Mutating a nanobody against a replicative helicase loader/inhibitor

The target is the replicative helicase loader/inhibitor from Acetobacterium.

Target sequence: MTKVETTKLLGIIGAMYQSYQVTDEKINIWHLLIKDISFPHAQQALVECLKTSKFPPVAAEIIERAGVIRLIESRMEGSLLDCTGNSIAIKEDERSIYKD

Starting nanobody, numbered sequentially along the chain: QVQLQESGGGLVQPGGSLRLSCAASGSIGSINAMGWYRQAPGKQREPVAISLISGSAKYAEPVKGRFTISRDNAQNKVYLQMNSLKPEDTAVYYCWLFLLLGRSESWGQGTQVTVSS

In silico complex, binder last:
């Protein structure tokens, strides 16, 4: 996503939480962390956070939920990607092997 | 260890309806996805419908408008309402759970759905 899209995402959080401040420093740090996530995935991840938590999300929560959303879309389309855009060789057997 | 328990499969005529149910036992955390895959004889297992914890859903094209996924987050259950069933919907239907914690997948044992005259 672009820095403008990051600003928009943080603007939504700031509108939902009265004491949440959206500063230029916060925008720059968030953009560094989430620039490789598509804005539609991050926006859907924000919706998931707002429906499941009373607290403003941190960037890690957006990254994690966007990764789940991307995985699900890959499964529906027959391809697999991680939350950073790299291909994941997620096959039934490979996943269980690497967890041990 | 999460366990998945499925129910609701069976034999139905074309145009009929079935409702599948799946319950997850144990803790599934606050970030997960639950849904259904199916496998017809001689074919690969394919996604049917997947629900996020918010209730947002994704559907495979062949089932859009006919199948509806829903969740009961208080009981950790997922349901698949299958309407207007066709012979090509005949498959073993597997409950599926993805847990972000540990990035793990769990599968049910499968329930047979047969759509035949």
């Amino acid at each position: 996503m672009t820095k403008v899209e990051t600003t928009k995402l943080l603007g939504i959080i700031g509108a939902m939480y009265q004491s949440y401040q959206v500063t230029d420093e916060k925008i720059n740090i968030w953009h560094l962390l989430i620039k490789d996530i598509s804005f539609p995935h991050a926006q859907q991840a924000l919706v998931e956070c707002l429906k499941t938590s009373k607290f403003p999300p941190v960037a890690a929560e957006i990254i994690e939920r966007a990764g789940v959303i991307r995985l699900i879309e890959s499964r529906m389309e027959g391809s697999l990607l991680d939350c950073t855009g790299n291909s994941i060789a997620i096959k039934e057997d490979e996943r269980s092997i690497y967890k041990d | 260890q999460v366990q998945l328990q499925e129910s609701g499969g069976g034999l139905v005529q074309p145009g009929g309806s079935l409702r599948l149910s799946c319950a997850a036992s144990g803790s599934i955390g606050s970030i997960n996805a639950m849904g259904w895959y199916r496998q017809a004889p001689g074919k690969q297992r394919e996604p049917v419908a997947i629900s996020l914890i918010s209730g947002s859903a994704k559907y495979a094209e062949p089932v859009k408008g006919r199948f509806t996924i829903s969740r009961d987050n208080a009981q950790n259950k997922v349901y698949l309402q299958m309407n207007s069933l066709k012979p090509e919907d005949t498959a073993v239907y597997y409950c599926w759970l993805f847990l972000l914690l540990g990035r793990s997948e769990s599968w049910g044992q499968g329930t047979q759905v047969t759509v035949s005259s």

All structures and binding effects described here are computed predictions, and none has been measured.

1. The first round changes the binder's Leu100 to Asn, in the CDR3 loop, and the mutation is predicted to be advantageous. Leucine lies against the target's Glu64 and Val68, whereas asparagine finds no lasting partner. The nanobody shifts, bringing its framework residues Tyr37 and Pro47 against target Arg75 and its Trp96 against target Ile72, although its Leu52 leaves Ile72. The benefit may come from this repositioning. Asn100 is carried forward in the running best.

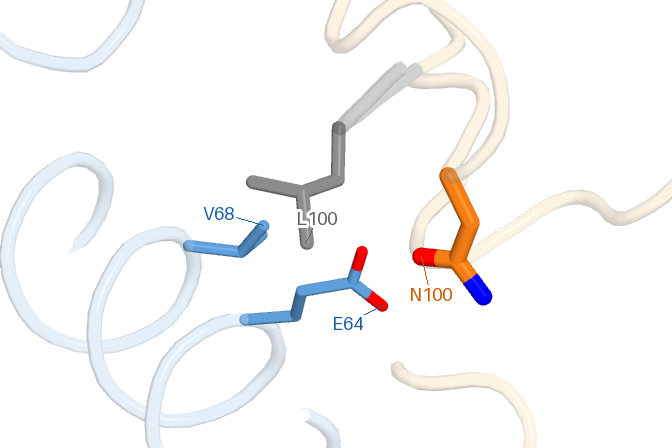
Leu100 to Asn beside target Glu64 and Val68, with the old side chain in gray, the new one in orange and target residues in blue. Throughout, dashed lines are the polar contacts of just the one model drawn; the description keeps to bonds found in a majority of the models.

2. Changing Ser54 to Asn, in CDR2, is predicted to destabilize the complex greatly. Serine hydrogen bonds to target Glu48 through both backbone and side chain, and rests against target Lys51. With asparagine, the nanobody cannot be placed reliably. An amide can also donate hydrogen bonds, so the difficulty is probably geometric: a short hydroxyl lets the loop and its side chain reach the same carboxylate. Ser54 stays.

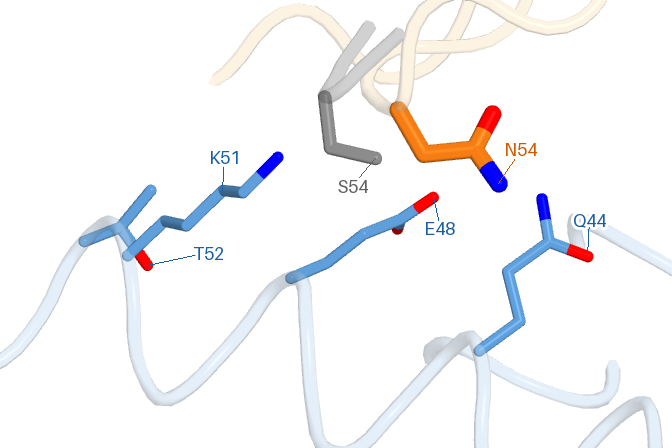
Ser54 to Asn, with target Gln44, Glu48, Lys51 and Thr52.

3. This round combines Ala33 to Leu, Ser54 to Gly, Tyr59 to Trp and Arg103 to Phe, and the modelled interaction gets much weaker. In the running best, Ala33, Tyr59 and Arg103 only graze the target, while Ser54 bonds to target Glu48. Removing that hydroxyl or adding hydrophobic bulk could each be costly, but the variant has no dependable pose from which to judge. None of the mutations is kept.

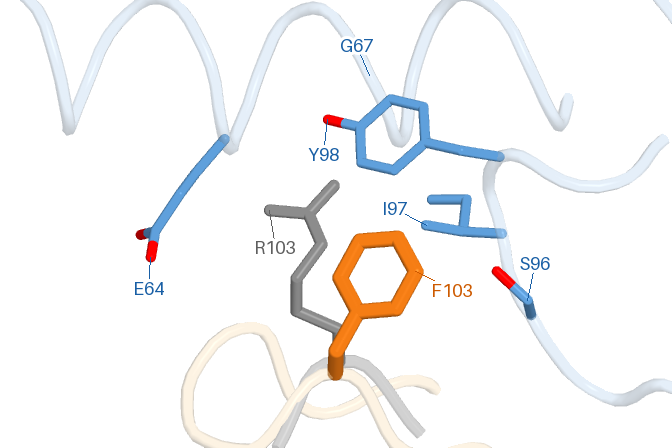
Arg103 to Phe, overlaid on the earlier pose, near target Glu64, Ser96, Ile97 and Tyr98.

4. Changing Ile53 to Ser, in CDR2, is predicted to stabilize the complex. Isoleucine leans on target Thr52, while serine just brushes target Arg65. As the binder moves, its CDR1 gains contacts, with Ile31 meeting target Glu64 and Arg65 and Ala33 meeting target Ile72. Its Asn32 leaves target Val68, and the framework packing on Arg75 is lost. A small polar residue plausibly suits these charged surroundings better than a branched hydrocarbon. Ser53 joins the running best.

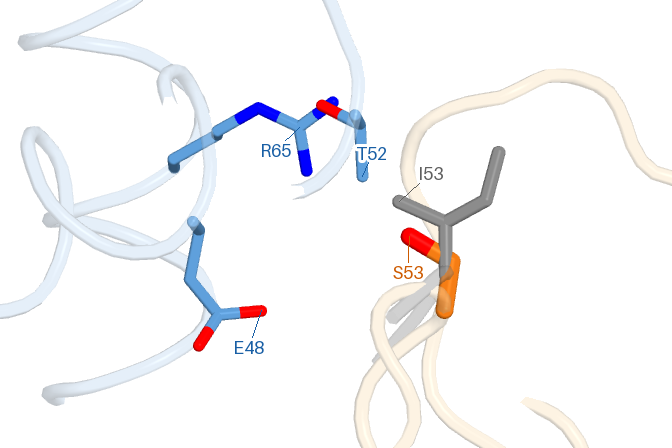
Ile53 to Ser, with target Glu48, Thr52 and Arg65.

5. Together, Ile50 to Phe, Lys58 to Leu, Phe98 to Trp and Glu105 to Tyr are predicted to be severely damaging. The binder's Lys58 and Glu105 form salt bridges with target Glu73 and Arg75, which neutral replacements cannot do. Its Ile50 and Phe98 cover the target's hydrophobic Val68, Leu71, Ile72 and Met76, where larger side chains may not fit. No trustworthy pose emerges to separate these explanations, and the running best stands.

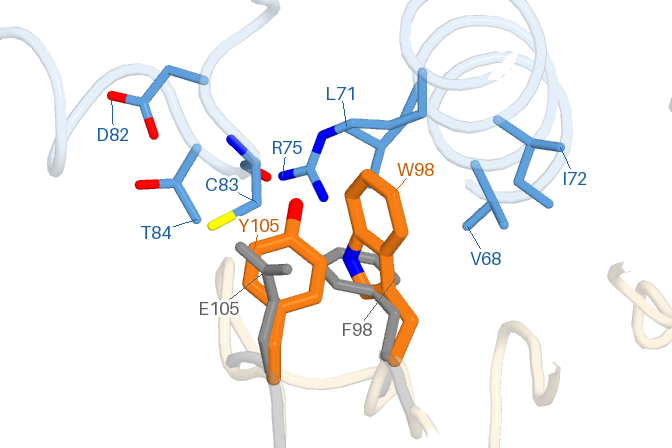
Phe98 to Trp and Glu105 to Tyr, overlaid on the earlier pose, near target Val68, Leu71, Arg75 and Cys83.

6. With Ser30 to Ala, Ile31 to Thr, Ser54 to Glu and Phe98 to Leu, the modelled interaction becomes far weaker. Thr31 gives up isoleucine's packing on target Glu64 and Arg65, and Leu98 keeps target Leu71 but loses Val68 and Cys83. Glu54 replaces a hydrogen bond donor with a negative charge beside target Glu48, which it now scarcely contacts. Repulsion is a likely contributor, though it is not tested alone. The set is discarded.

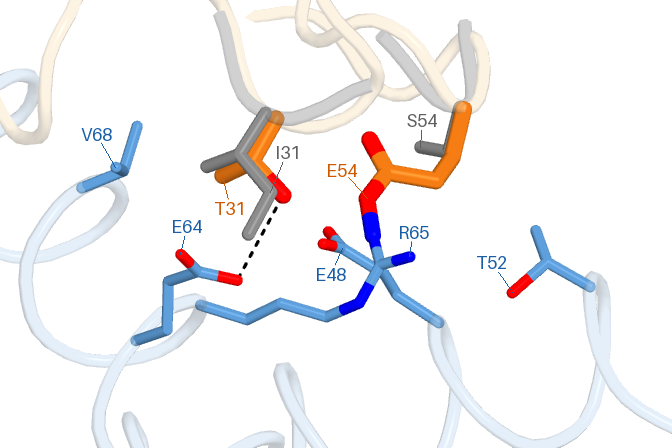
Ser54 to Glu and Ile31 to Thr, with the old binder overlaid on the new pose, near target Glu48, Glu64, Arg65 and Val68.

7. The combination of Ala33 to Leu, Leu52 to Asn, Ser56 to Lys and Arg103 to Met is predicted to destabilize the complex sharply. Beforehand, the binder's Ala33 and Leu52 touch target Ile72, Ser56 bonds to target Glu48 and Lys51, and Arg103 bonds to the backbone of target Cys83. The variant finds no convincing placement. A new positive charge near Lys51 and lost hydrophobic surface at binder position 52 are possible causes. The running best is unchanged.

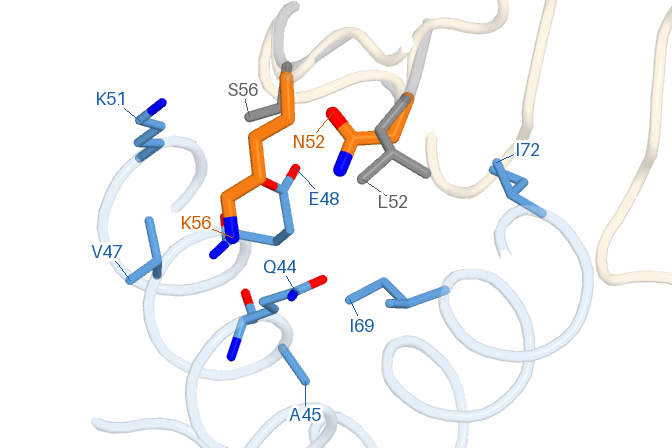
Ser56 to Lys and Leu52 to Asn, overlaid on the earlier pose, near target Glu48, Lys51, Ile69 and Ile72.

8. Next come Ser30 to Arg, Asn32 to Ser, Ala33 to Trp and Glu105 to Lys, a set predicted to be highly damaging. The first two positions have little contact to lose. Ala33, however, sits against target Ile72, where tryptophan may be too large, and Lys105 would turn a salt bridge with target Arg75 into a meeting of like charges. Both explanations are inferences, since the variant's pose is uncertain. Nothing is carried forward.

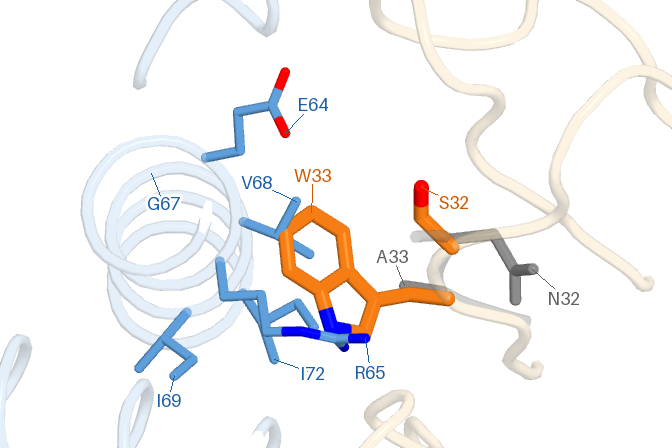
Ala33 to Trp and Asn32 to Ser, overlaid on the earlier pose, near target Glu64, Arg65, Val68 and Ile72.

9. When the only mutation is Arg103 to Leu, in CDR3, the modelled interaction gets much weaker. Arginine donates a hydrogen bond to the backbone of target Cys83. Leucine's side chain has no donor, and the nanobody no longer takes up a reliable position. This suggests a preference for a polar side chain here, without showing that this particular bond is essential. Arg103 is retained.

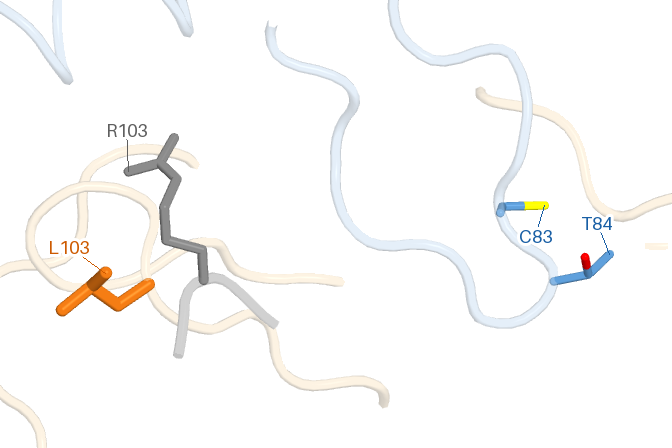
Arg103 to Leu, with target Cys83 and Thr84.

10. Made together, Ala33 to Gly, Lys58 to Arg, Phe98 to Val and Arg103 to Asn are predicted to destabilize the complex severely. All four original residues touch the target: Ala33 at Ile72, Lys58 around Glu73, Phe98 at Val68, Leu71 and Cys83, and Arg103 at Cys83. Glycine and valine may leave too little hydrophobic surface, but with no credible pose, no single mutation can be blamed. The running best remains.

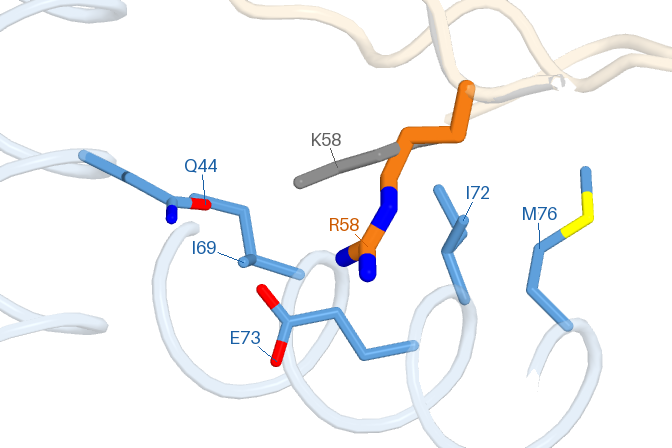
Lys58 to Arg, overlaid on the earlier pose, near target Gln44, Ile72, Glu73 and Met76.

11. Made together, Lys58 to Arg, Asn100 to Ala, Leu101 to Arg and Gly102 to Ser are predicted to be advantageous. Arg58 holds on to target Ile72 but loses lysine's links to Gln44, Glu73 and Met76. Ala100 touches target Val68 more lightly than asparagine, which by now rests on it. Arg101 grazes target Glu64, and Ser102 has no steady partner. Binder Trp96 gains packing on target Leu71, and Arg101 may add charge attraction, but the contacts do not clearly explain the gain. All four mutations enter the running best.

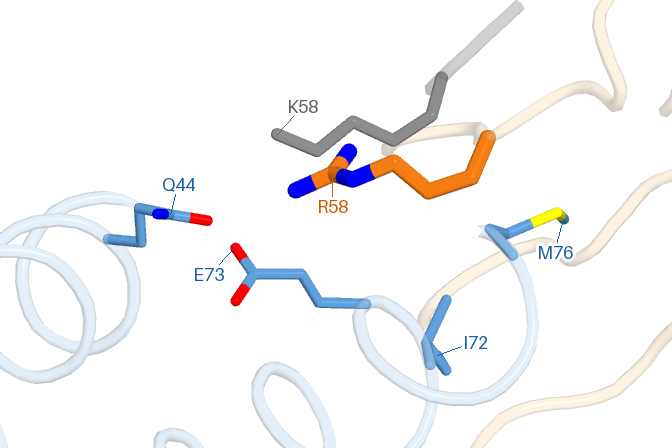
Lys58 to Arg, with target Gln44, Ile72, Glu73 and Met76.

12. Changing Ser54 to His is predicted to be very damaging. Histidine lies against target Thr52, abandoning serine's bond to Glu48 and its contact with Lys51. Its neighbours in the binder are affected too: Ser56 loses its bonds to both of those residues, and Leu52 comes off Glu48. The ring seems too large for this close polar network, and new packing on target Val68 and Met76 does not compensate. Serine stays.

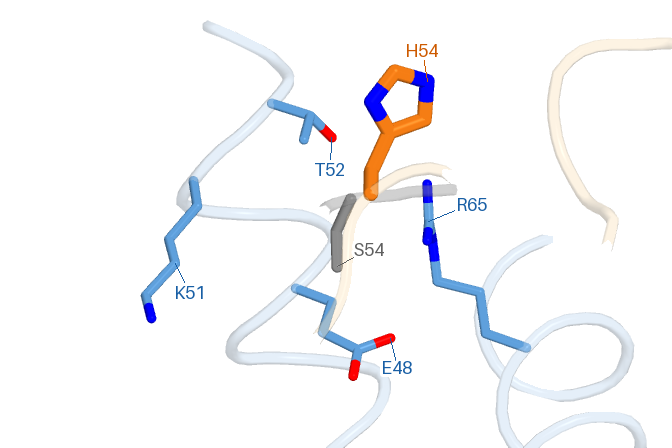
Ser54 to His, with target Glu48, Lys51, Thr52 and Arg65.

13. After Ser53 to Leu, Ser54 to Gly, Arg58 to Ile and Phe98 to Thr, the modelled interaction gets weaker. Leu53 reaches target Thr52, and Ile58 covers target Ile72 and Met76. However, Gly54 can bond to target Glu48 only through its backbone, and Thr98 keeps just a trace of phenylalanine's contact with the target's hydrophobic patch. The binder also shifts, drawing its Ile31 off target Glu64 and Arg65. These losses appear to outweigh the added packing, and the set is dropped.

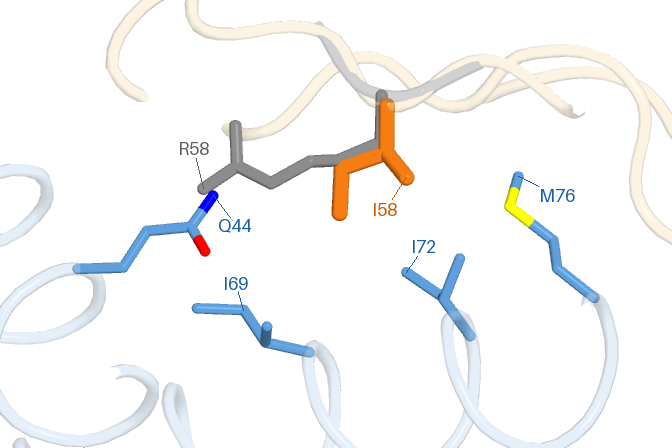
Arg58 to Ile, with the old binder overlaid on the new pose, near target Gln44, Ile69, Ile72 and Met76.

14. This round introduces Leu52 to Met, Ser54 to Gly, Ala100 to Gly and Arg103 to Tyr, which are predicted to destabilize the complex greatly. Met52 adds target Val68 and Ile69 to leucine's contacts, while little changes at positions 100 and 103. Gly54 has a backbone bond to target Glu48, but both it and binder Ser56 lose target Lys51. That loss, or the flexibility of two new glycines, may cost more than the wider packing returns. The running best stands.

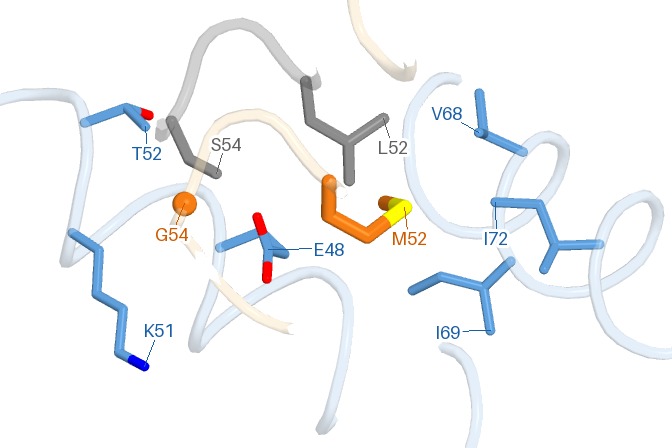
Leu52 to Met and Ser54 to Gly, with target Glu48, Lys51, Val68, Ile69 and Ile72.

15. The set Ala33 to Pro, Ser54 to Gly, Phe98 to Tyr and Arg103 to Gly is predicted to be damaging. Pro33 sits more firmly on target Val68 and Ile72, the Gly54 backbone bonds to target Glu48 and Lys51, and binder Arg58 gains a salt bridge with target Glu73. On the other side of the balance, the serine hydroxyl is gone, and the binder's Tyr98, Ser56 and Trp96 lose target Val68, Lys51 and Leu71, respectively. Such mixed changes leave the cause unclear. None is kept.

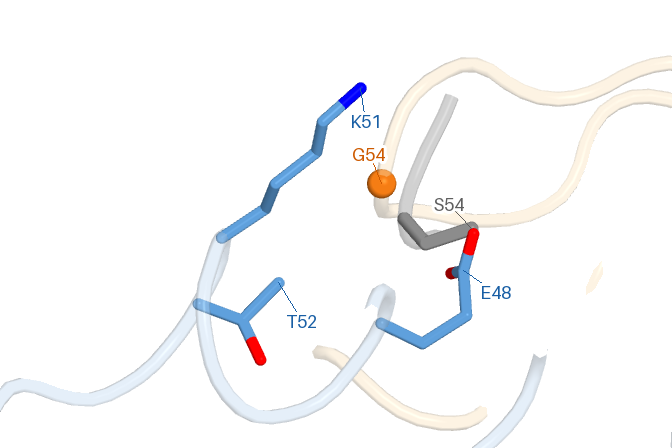
Ser54 to Gly, with the old binder overlaid on the new pose, near target Glu48, Lys51 and Thr52.

16. With Arg58 to Lys, Phe98 to Ile, Leu99 to Gln and Arg103 to Asn, the modelled interaction gets stronger. The restored lysine recovers its salt bridge with target Glu73, its bond to Gln44 and its packing on Met76. Ile98 keeps target Val68 but not Leu71, Gln99 has no steady partner, and Asn103 bonds to the backbone of target Glu64, whereas arginine has by now lost its target contact. In the shifted pose, binder Ile31 disengages, Asn32 bonds to Glu64, and Tyr37 and Pro47 again press on target Arg75. Better polar pairing may explain the gain, but the credit belongs to the whole set, which joins the running best.

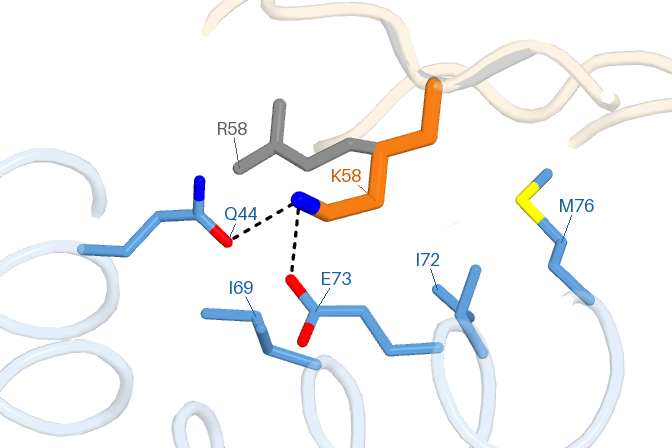
Arg58 to Lys, with the old binder overlaid on the new pose, near target Gln44, Ile72, Glu73 and Met76.

17. Changing Trp96 to Arg, at the base of CDR3, is predicted to be severely damaging. Tryptophan lies against target Ile72, and the arginine variant cannot be positioned with any certainty. The mutation probably removes a broad nonpolar surface while bringing positive charge near the target's hydrophobic patch and its Arg75. Trp96 is retained.

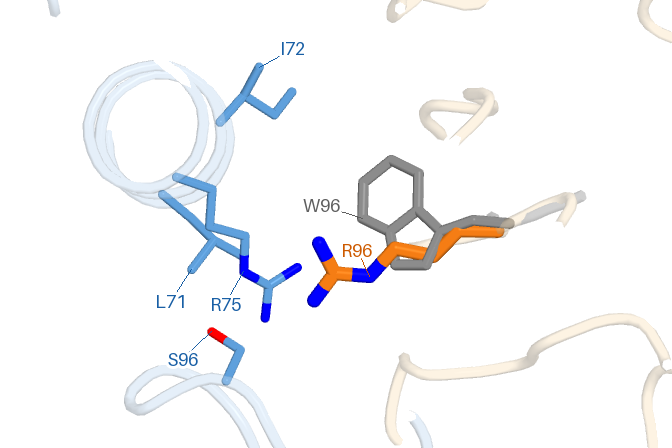
Trp96 to Arg, overlaid on the earlier pose, near target Leu71, Ile72 and Arg75.

18. With Leu52 to Ala, in CDR2, the modelled interaction becomes far weaker. Leucine spans target Glu48 and Ile69, while alanine only skims Ile72. The binder moves, and its Ser53 and Asn32 lose their hydrogen bonds to target Glu48 and Glu64, respectively. Leucine's bulk thus seems both to fill space and to hold polar groups in register. Leu52 stays.

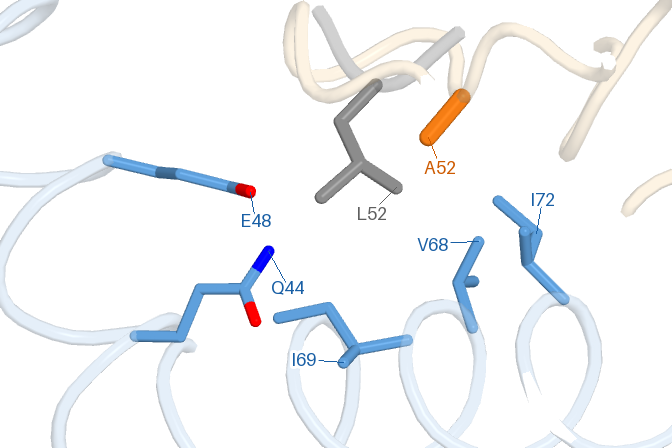
Leu52 to Ala, with target Glu48, Val68, Ile69 and Ile72.

19. Changing Ile98 to Trp, in CDR3, is predicted to destabilize the complex greatly. Tryptophan keeps target Val68 and adds Leu71, but the nanobody shifts. Its Ile31 and Ala33 gain packing, while Asn32 loses its bond to target Glu64, and Tyr37 and Pro47 no longer press on target Arg75. The large ring apparently gains local contact at the expense of the overall fit. Ile98 is kept.

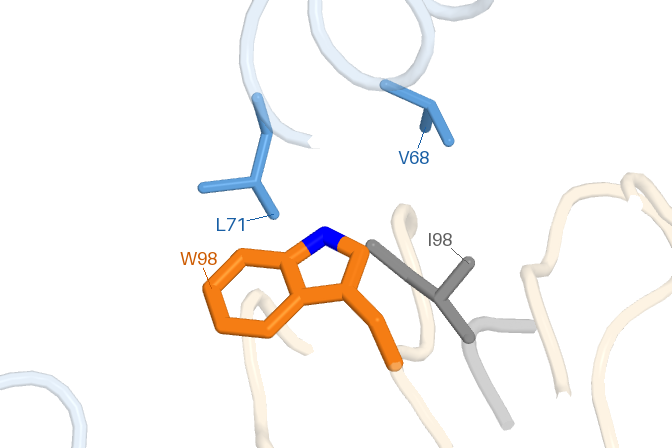
Ile98 to Trp, with target Val68 and Leu71.

The best design overall is the one from round 16, and its modelled interaction is far stronger than that of the starting nanobody, with a confidently predicted interface. It carries Ile53 to Ser, Phe98 to Ile, Leu99 to Gln, Leu100 to Ala, Leu101 to Arg, Gly102 to Ser and Arg103 to Asn, with position 58 back at lysine.

Final sequence: QVQLQESGGGLVQPGGSLRLSCAASGSIGSINAMGWYRQAPGKQREPVAISLSSGSAKYAEPVKGRFTISRDNAQNKVYLQMNSLKPEDTAVYYCWLIQARSNSESWGQGTQVTVSS

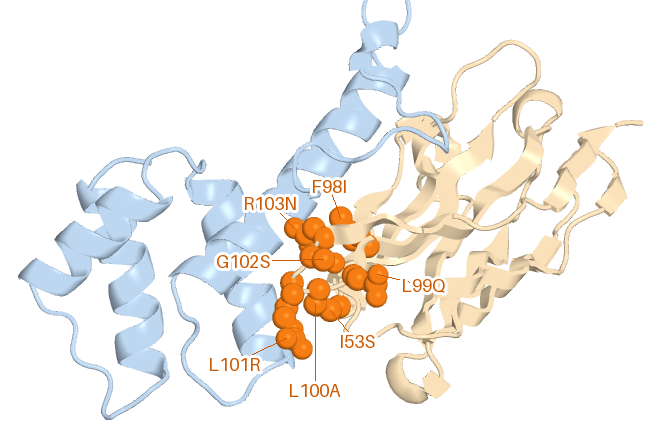
The final complex, with the target in pale blue, the binder in pale orange and the side chains that differ from the start as orange spheres.

Against this target, the predictions favor a binder that covers a hydrophobic helical surface and pairs with the charges around it. In the centre, the binder's Ile50 and Trp96 cover target Ile72, Leu52 meets Ile69, Ile98 meets Val68, and Pro47 meets Met76. These positions are best served by nonpolar side chains of matching size.

Around that patch, the predictions favor small hydroxyl residues at binder positions 53 and 54 for target Glu48, lysine at 58 for target Glu73 and Gln44, and Tyr37 with an acidic residue at 105 for target Arg75. Target Glu64 takes hydrogen bonds from the binder's Asn32, Asn103 and the backbone of Arg101. Several of these preferences rest on modelled contacts and grouped mutations alone.

The single mutations give the clearest guidance on what to avoid: a side chain larger than serine at 54, alanine at 52, arginine at 96, tryptophan at 98 and leucine at 103. They also suggest that positions 53 and 100 do better without bulky hydrophobic residues. Extra packing is not expected to help when it pulls the surrounding polar contacts apart.